# Substitutions in a minibinder for elongation factor P

The target is elongation factor P from Planctomycetota.

Target sequence: MPIKATDIKRGQALLWEGQLQVVLGTEFVKPGKGPAYVQAKMKNIETGTIKVNRLNSSDKVDNVTIDRRTMQYLYDSSGQGKGPFVFMDSETFDQVEIDGDVVPTEQSQWMKENVEVVVMMYEAKALGIELPPVVELEITETAPQPKGATATNQLKEATTETGARVRVPPFIEVGQVVRINPETGEYMSKA

Starting binder sequence: DEEIAIRREIIKLKNGKERILIFLRYKKGDKVSERILVLLGKTSPEKILREAMEALEKLMEQQ

Folding the sequences together gives this model.
């Protein structure tokens, strides 16, 4: 459904030049001469490319409705991070396979079985997922805490139960659960 | 009047590793609640039972 360029808001999905875009931000400009326009920062969902597109204030763009469905992650069919990833819709209990191309390694490396995620859908097609702001993962490999070490805030490498790498404080030991921000990949706290 | 169904299924991934799926269904009157609990294939029978019972209790409480 078309909307005016001036009605574009952050978070909306648009069809722009035949491709799905998510609006990251907008700026309305009234120059001293010439018509007012909107600069819209858009991310192409299919390519990941980010561009700032200029629209006249009178222009219209197709706004699309994205269904955001809560799903439970069940497993990765490949066992190697390649997908397809199998989810269960939390309301319908239908199992849904989502291609590995939709869930890049930057996200899939943090996905533990049973975790709830949001799946973005358009016309029954999964476009992407949103991980929760915090994931809790057990550490399966890391160096032991040094004996007699001087006090240091240096982080050490660790491997999570999902196989992802994360840097953690020296006091973290194998078997402990840590809270991680999956958007940044950074250790937040001990769980 | 209450019905509980628990079923186990083992899924073999393409890399040869296994996952245990525990299907939980609780019906009381006209209300049906369902959940799948996913466990690693090497999970001990004792832990499987414990995890399944905890998940069932939560499922029954949510109804």

Every structure and every effect on binding described here is a computed prediction rather than a measurement.

## Asparagine in place of Leu21

What does asparagine do at this position in the binder's second strand?

Predicted binding is much weaker, so the starting sequence remains the working design. Leu21 rests against the target's Tyr75, whereas the variant has no reliable placement on the target. A small polar amide is probably a poor substitute for leucine's hydrocarbon beside an aromatic ring.

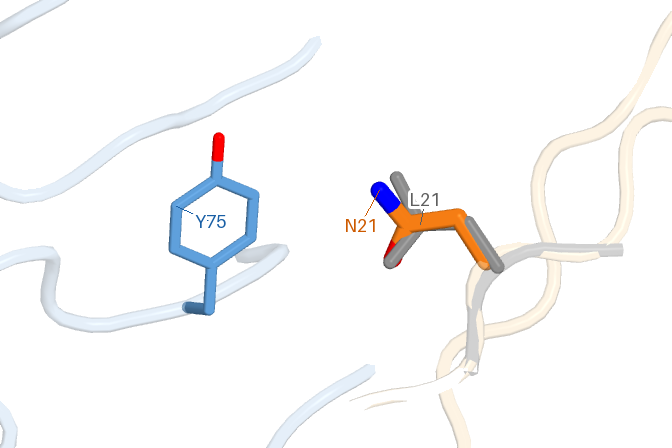
Asparagine (orange) in place of Leu21 (gray) near the target's Tyr75 (blue), with the variant overlaid on the earlier pose. Throughout, dashed lines are the polar contacts of just the one model drawn; a bond that most other predictions lack is treated as absent in the text.

## Tryptophan in place of Val38

How does the binder's third strand respond to tryptophan here?

The variant is predicted to bind far more weakly and is set aside. Val38 lies against the target's Leu74 and Glu113, and its backbone hydrogen-bonds to Asn114. With tryptophan the model finds no dependable arrangement, perhaps because the large rings hold the strand away from these partners.

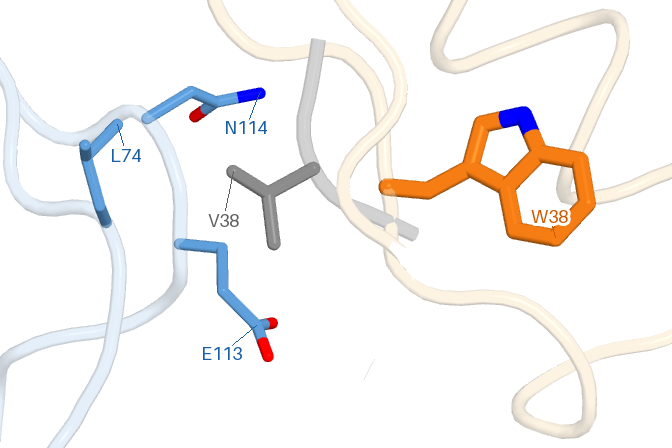
Tryptophan in place of Val38, with the target's Leu74, Glu113 and Asn114.

## Tyrosine in place of Leu13

What follows from putting tyrosine in the binder's first strand?

Predicted binding weakens sharply, and leucine stays. Leu13 fits against the target's Tyr75 and the loop residues Ser77 and Gly79. The variant's position on the target is uncertain, but a long, rigid ring may be hard to accommodate beside this loop.

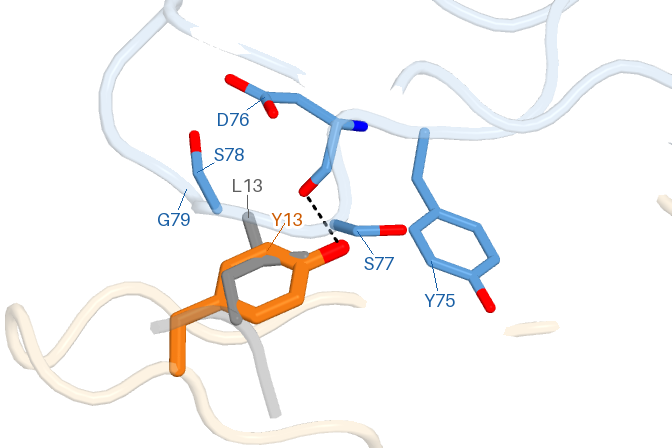
Tyrosine in place of Leu13, with target residues Tyr75 through Gly79.

## Lysine in place of Leu40

What is the effect of a positive charge at this third-strand position?

Predicted binding is stronger, and this variant becomes the working design. Neither leucine nor lysine touches the target consistently, so contacts do not explain the gain. A longer-range attraction to the target's acidic residues is one possibility.

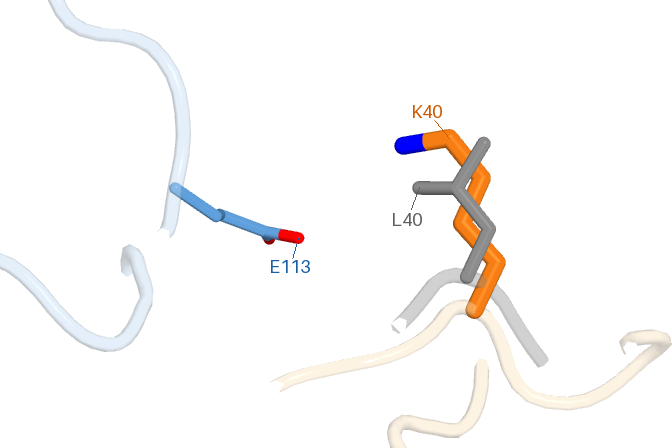
Lysine in place of Leu40, with the target's Glu113.

## Methionine in place of Glu34

Does it matter whether this third-strand side chain is acidic or hydrophobic?

Predicted binding is essentially unchanged, and glutamate is retained. Both side chains lie against the target's Phe93. Glutamate's methylene groups may already supply the nonpolar surface that this contact uses.

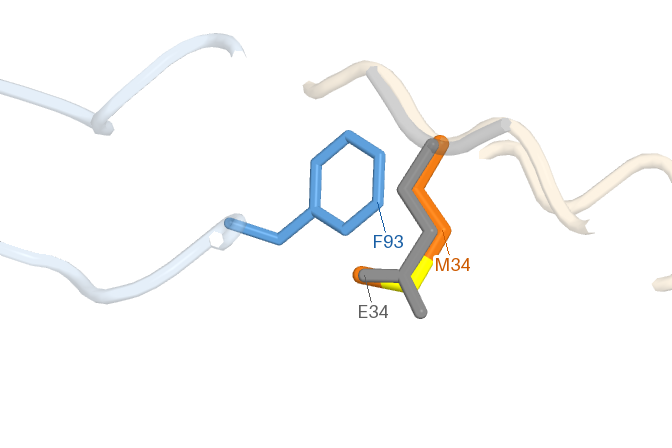
Methionine in place of Glu34, with the target's Phe93.

## Asparagine in place of Phe23

What happens when a small amide replaces this ring in the binder's second strand?

The variant is predicted to bind about as well as the working design and is not adopted. Phe23 only grazes the target's Gln95, and asparagine makes no lasting contact. The ring appears to contribute little to the interface.

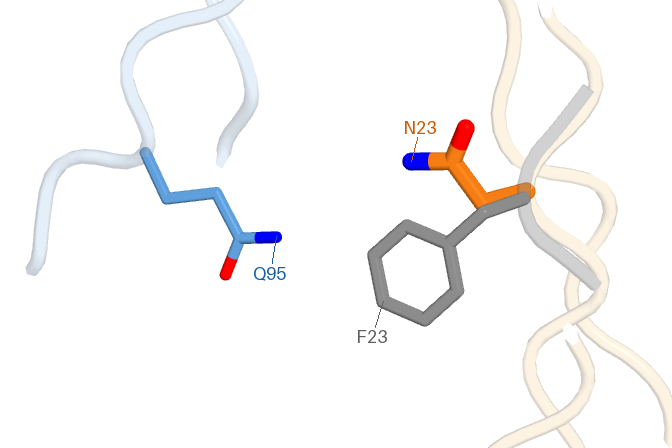
Asparagine in place of Phe23, with the target's Gln95.

## Glutamine in place of Leu37

How does a polar side chain compare with leucine at this third-strand position?

Glutamine gives stronger predicted binding and joins Lys40 in the working design. Both leucine and glutamine merely brush the target's Asn114, so the contacts offer no clear reason. An amide may simply be more at home in these surroundings.

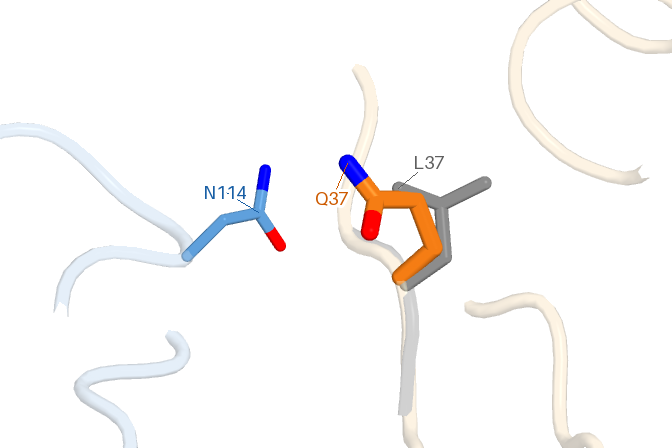
Glutamine in place of Leu37, with the target's Asn114.

## Tyrosine in place of Arg19

What comes of exchanging this second-strand arginine for an aromatic residue?

Predicted binding is far weaker, so arginine stays. Arg19 lies along the target's Glu113 and forms a salt bridge with it. The variant cannot be positioned with confidence, plausibly because neutral tyrosine lacks both the charge and the flexible reach of arginine.

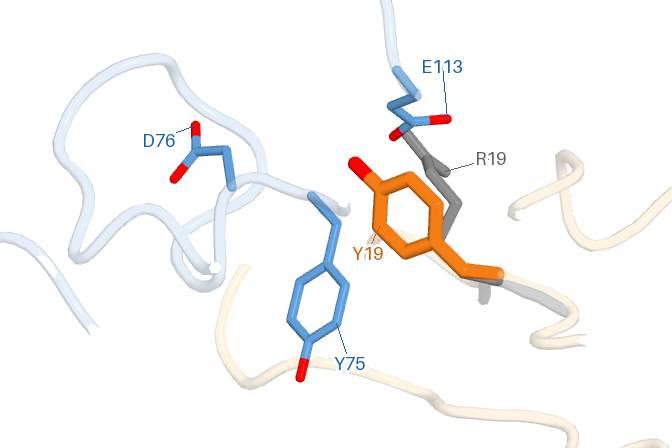
Tyrosine in place of Arg19, overlaid on the earlier pose, with the target's Tyr75, Asp76 and Glu113.

## Glutamine in place of Arg19 and leucine in place of Ile36

How do these substitutions in the binder's second and third strands act together?

The pair makes predicted binding much weaker and is discarded. Glutamine cannot reproduce Arg19's salt bridge to the target's Glu113. Leucine shifts the branch point of Ile36, which nestles against the target's Leu74 and Met88 while its backbone hydrogen-bonds to Gln72. No trustworthy pose emerges, and either substitution, or both, could be responsible.

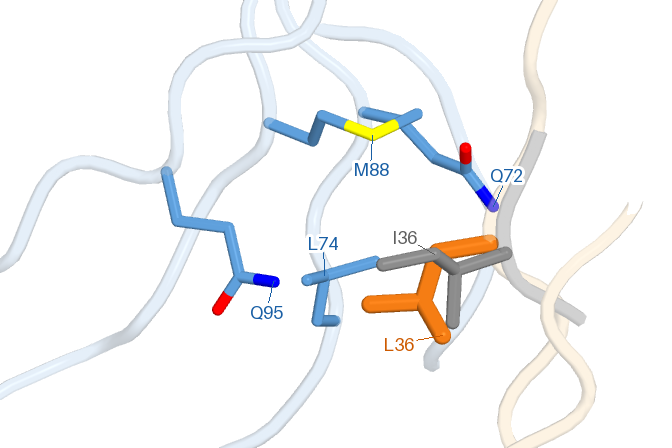
Leucine in place of Ile36, overlaid on the earlier pose, with the target's Gln72, Leu74, Met88 and Gln95.

## Histidine in place of Phe23 and arginine in place of Gln62

What results from changing the binder's second strand and the end of its helix at once?

Predicted binding is stronger, and both substitutions enter the working design. His23 gives up phenylalanine's faint contact with the target's Gln95. Arg62 forms a salt bridge with the target's Glu116, whereas Gln62 has no regular partner. The new charge pair is a possible cause, but this variant cannot separate the two substitutions.

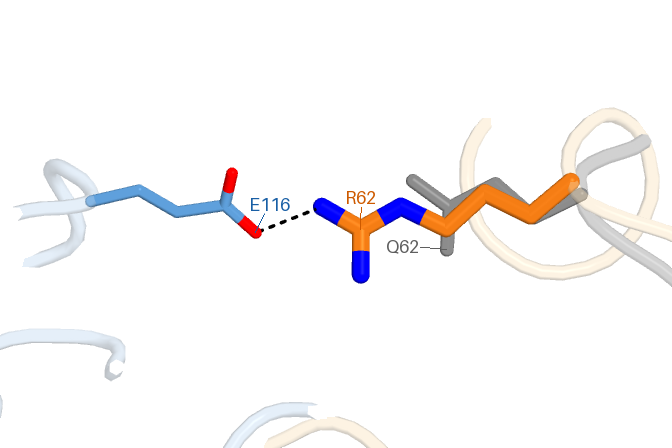
Arginine in place of Gln62, with the target's Glu116.

## Tyrosine in place of Gln37 and lysine in place of Arg62

What does a ring in the binder's third strand do alongside a different basic residue in its helix?

This combination is predicted to bind more weakly, so Gln37 and Arg62 remain. Tyr37 makes fuller contact with the target's Asn114 than glutamine does, and Lys62 preserves the salt bridge to Glu116. Elsewhere, the binder's Arg19 loses its packing against the target's Glu113. That shift may outweigh the added contact, though it cannot be assigned to either substitution.

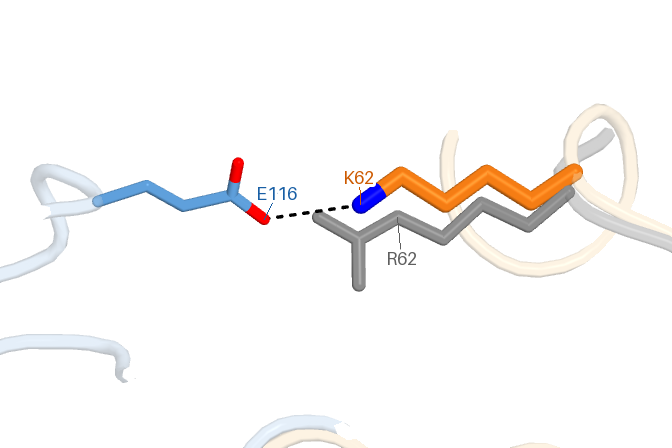
Lysine in place of Arg62, with the target's Glu116.

## Methionine in place of Arg62

How does the binder fare with an uncharged side chain at this helix position?

Predicted binding stays about the same, and the working design keeps arginine. Met62 has no persistent target contact, so the salt bridge to Glu116 is gone at little apparent cost. The bridge therefore seems dispensable, which cautions against crediting it with the gain from His23 and Arg62 together.

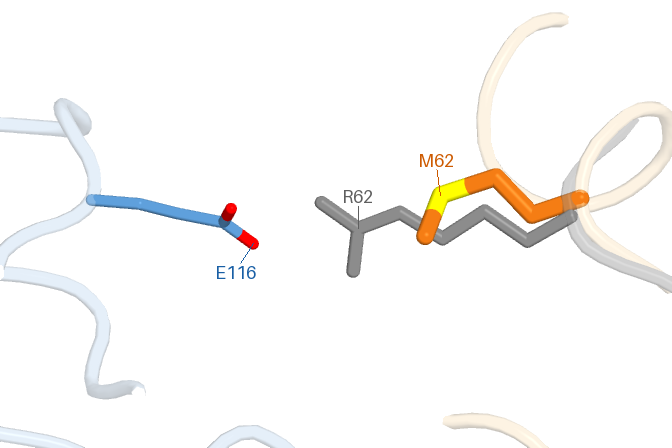
Methionine in place of Arg62, with the target's Glu116.

## Phenylalanine in place of Leu13

What does a ring without tyrosine's hydroxyl do at this first-strand position?

Predicted binding is again much weaker, and leucine is kept. Phe13 retains leucine's contacts with the target's Tyr75, Ser77 and Gly79 and adds Asp76. However, the binder's Lys14 and Asn15 lose their backbone hydrogen bonds to the target's Ser77 and Ser78, respectively, and Lys14 no longer rests against Ser78. Ring bulk probably pushes the two loops out of alignment, which would also fit the tyrosine result.

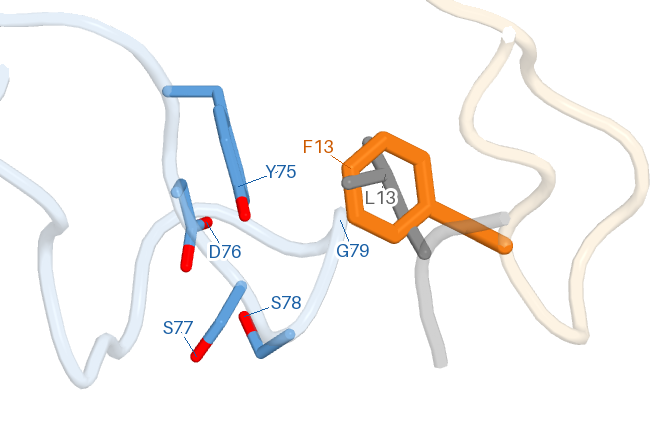
Phenylalanine in place of Leu13, with target residues Tyr75 through Gly79.

## Phenylalanine in place of Val32

What difference does a larger hydrophobic residue make at this third-strand position?

There is little change in predicted binding, and the substitution is not carried forward. Val32 just reaches the target's Phe93, while Phe32 settles against it. There seems to be room for a ring, but the closer contact brings no evident benefit.

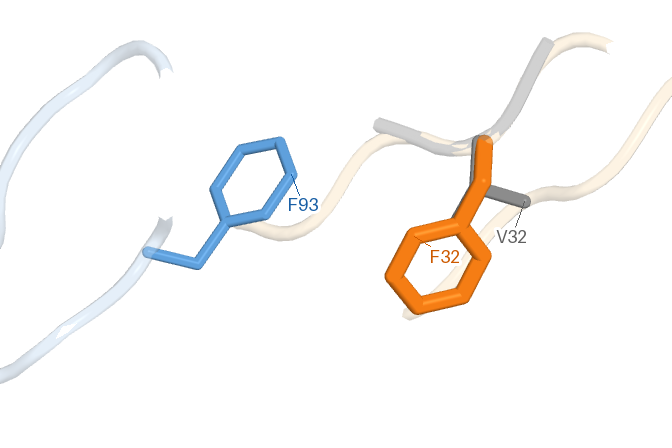
Phenylalanine in place of Val32, with the target's Phe93.

## Glutamine in place of Ile36

How does an amide behave at this position in the binder's third strand?

Far weaker predicted binding leaves isoleucine in the working design. Ile36 covers the target's nonpolar Leu74 and Met88 and holds a backbone hydrogen bond to Gln72, whereas the variant has no well-defined pose. Glutamine probably matches this patch poorly, since its amide would shed water without finding good side-chain partners.

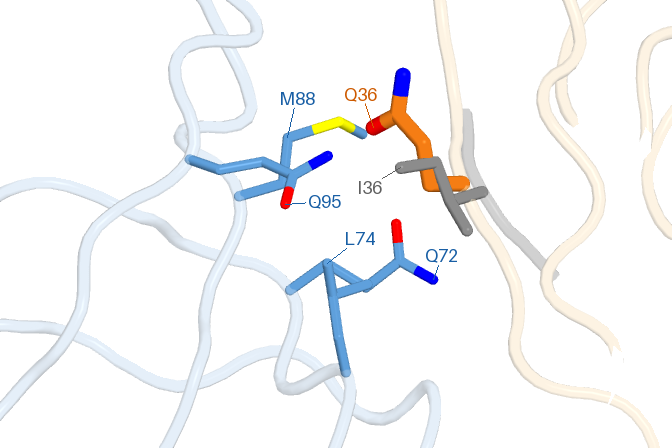
Glutamine in place of Ile36, overlaid on the earlier pose, with the target's Gln72, Leu74, Met88 and Gln95.

## Leucine in place of Gln37 and phenylalanine in place of Leu39

What is the combined effect of these hydrophobic residues in the binder's third strand?

Predicted binding becomes much weaker, and neither is kept. Leu37, like glutamine, only skims the target's Asn114, and neither residue at position 39 engages the target steadily. The binder's Arg62 loses its salt bridge to Glu116, but the methionine variant suggests that this alone costs little. Restoring leucine undoes an earlier favorable substitution and may account for part of the drop, though the contacts do not explain its size.

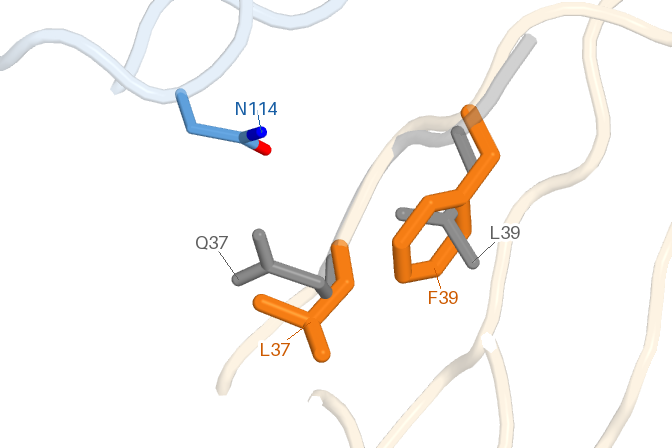
Leucine in place of Gln37 and phenylalanine in place of Leu39, with the target's Asn114.

## Lysine in place of Glu34

What happens when the charge at this third-strand position is reversed?

Predicted binding holds roughly level, and glutamate stays. Lysine lies against the target's Phe93, just as glutamate and methionine do. Acidic, neutral and basic residues all perform similarly, which suggests that charge matters little here.

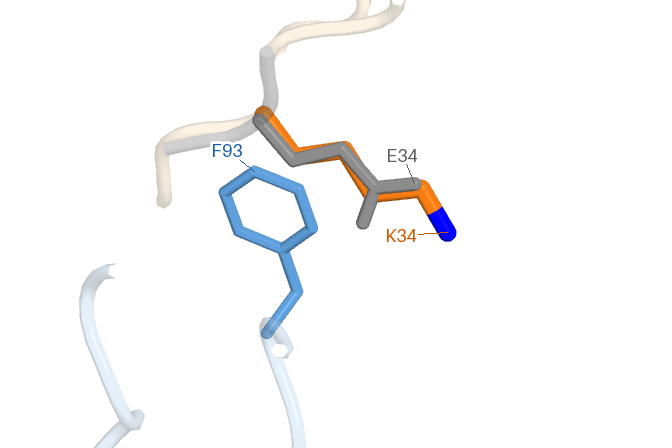
Lysine in place of Glu34, with the target's Phe93.

## The final design and what the target favors

The best design overall has histidine in place of Phe23, glutamine in place of Leu37, lysine in place of Leu40 and arginine in place of Gln62. Its predicted binding is much stronger than that of the starting design, and its interface is modelled with confidence.

Final binder sequence: DEEIAIRREIIKLKNGKERILIHLRYKKGDKVSERIQVLKGKTSPEKILREAMEALEKLMERQ

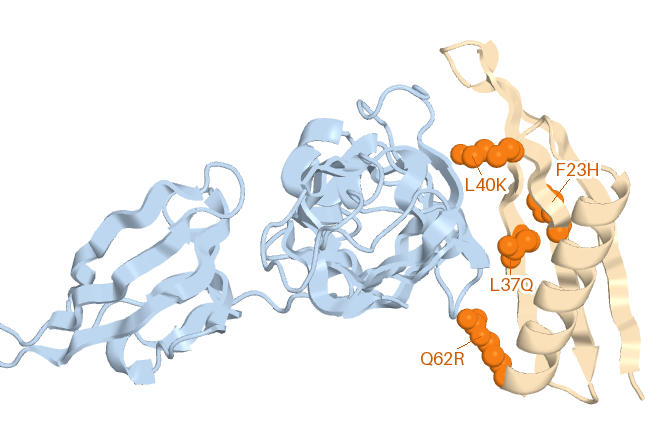
The final complex, with the target in pale blue, the binder in pale orange and the side chains that differ from the start as orange spheres.

The original contacts persist, joined by the salt bridge from Arg62 to the target's Glu116. The binder's Arg35, though never substituted, now also lies against the target's Gln72 and hydrogen-bonds to the backbone of Asn114.

The predictions favor aliphatic side chains of modest size at the heart of the interface. The binder's Leu13 and Leu21, together with Ile11, meet the target's Tyr75, while Ile36 and Val38 cover Leu74 and, respectively, Met88 and Glu113. They also favor arginine at binder position 19, paired with Glu113, and a close backbone fit between the binder's Lys14 and Asn15 and the target's Ser77 and Ser78.

Around this core, the predictions prefer glutamine at binder position 37 and lysine at 40 to leucine, and support His23 and Arg62 as a pair. Positions 23, 32, 34 and 62 each tolerate quite different side chains. The substitutions to avoid, on these predictions, are aromatic rings at binder positions 13, 19 and 38, polar amides at 21 and 36, and added contacts that come at the expense of the existing backbone hydrogen bonds.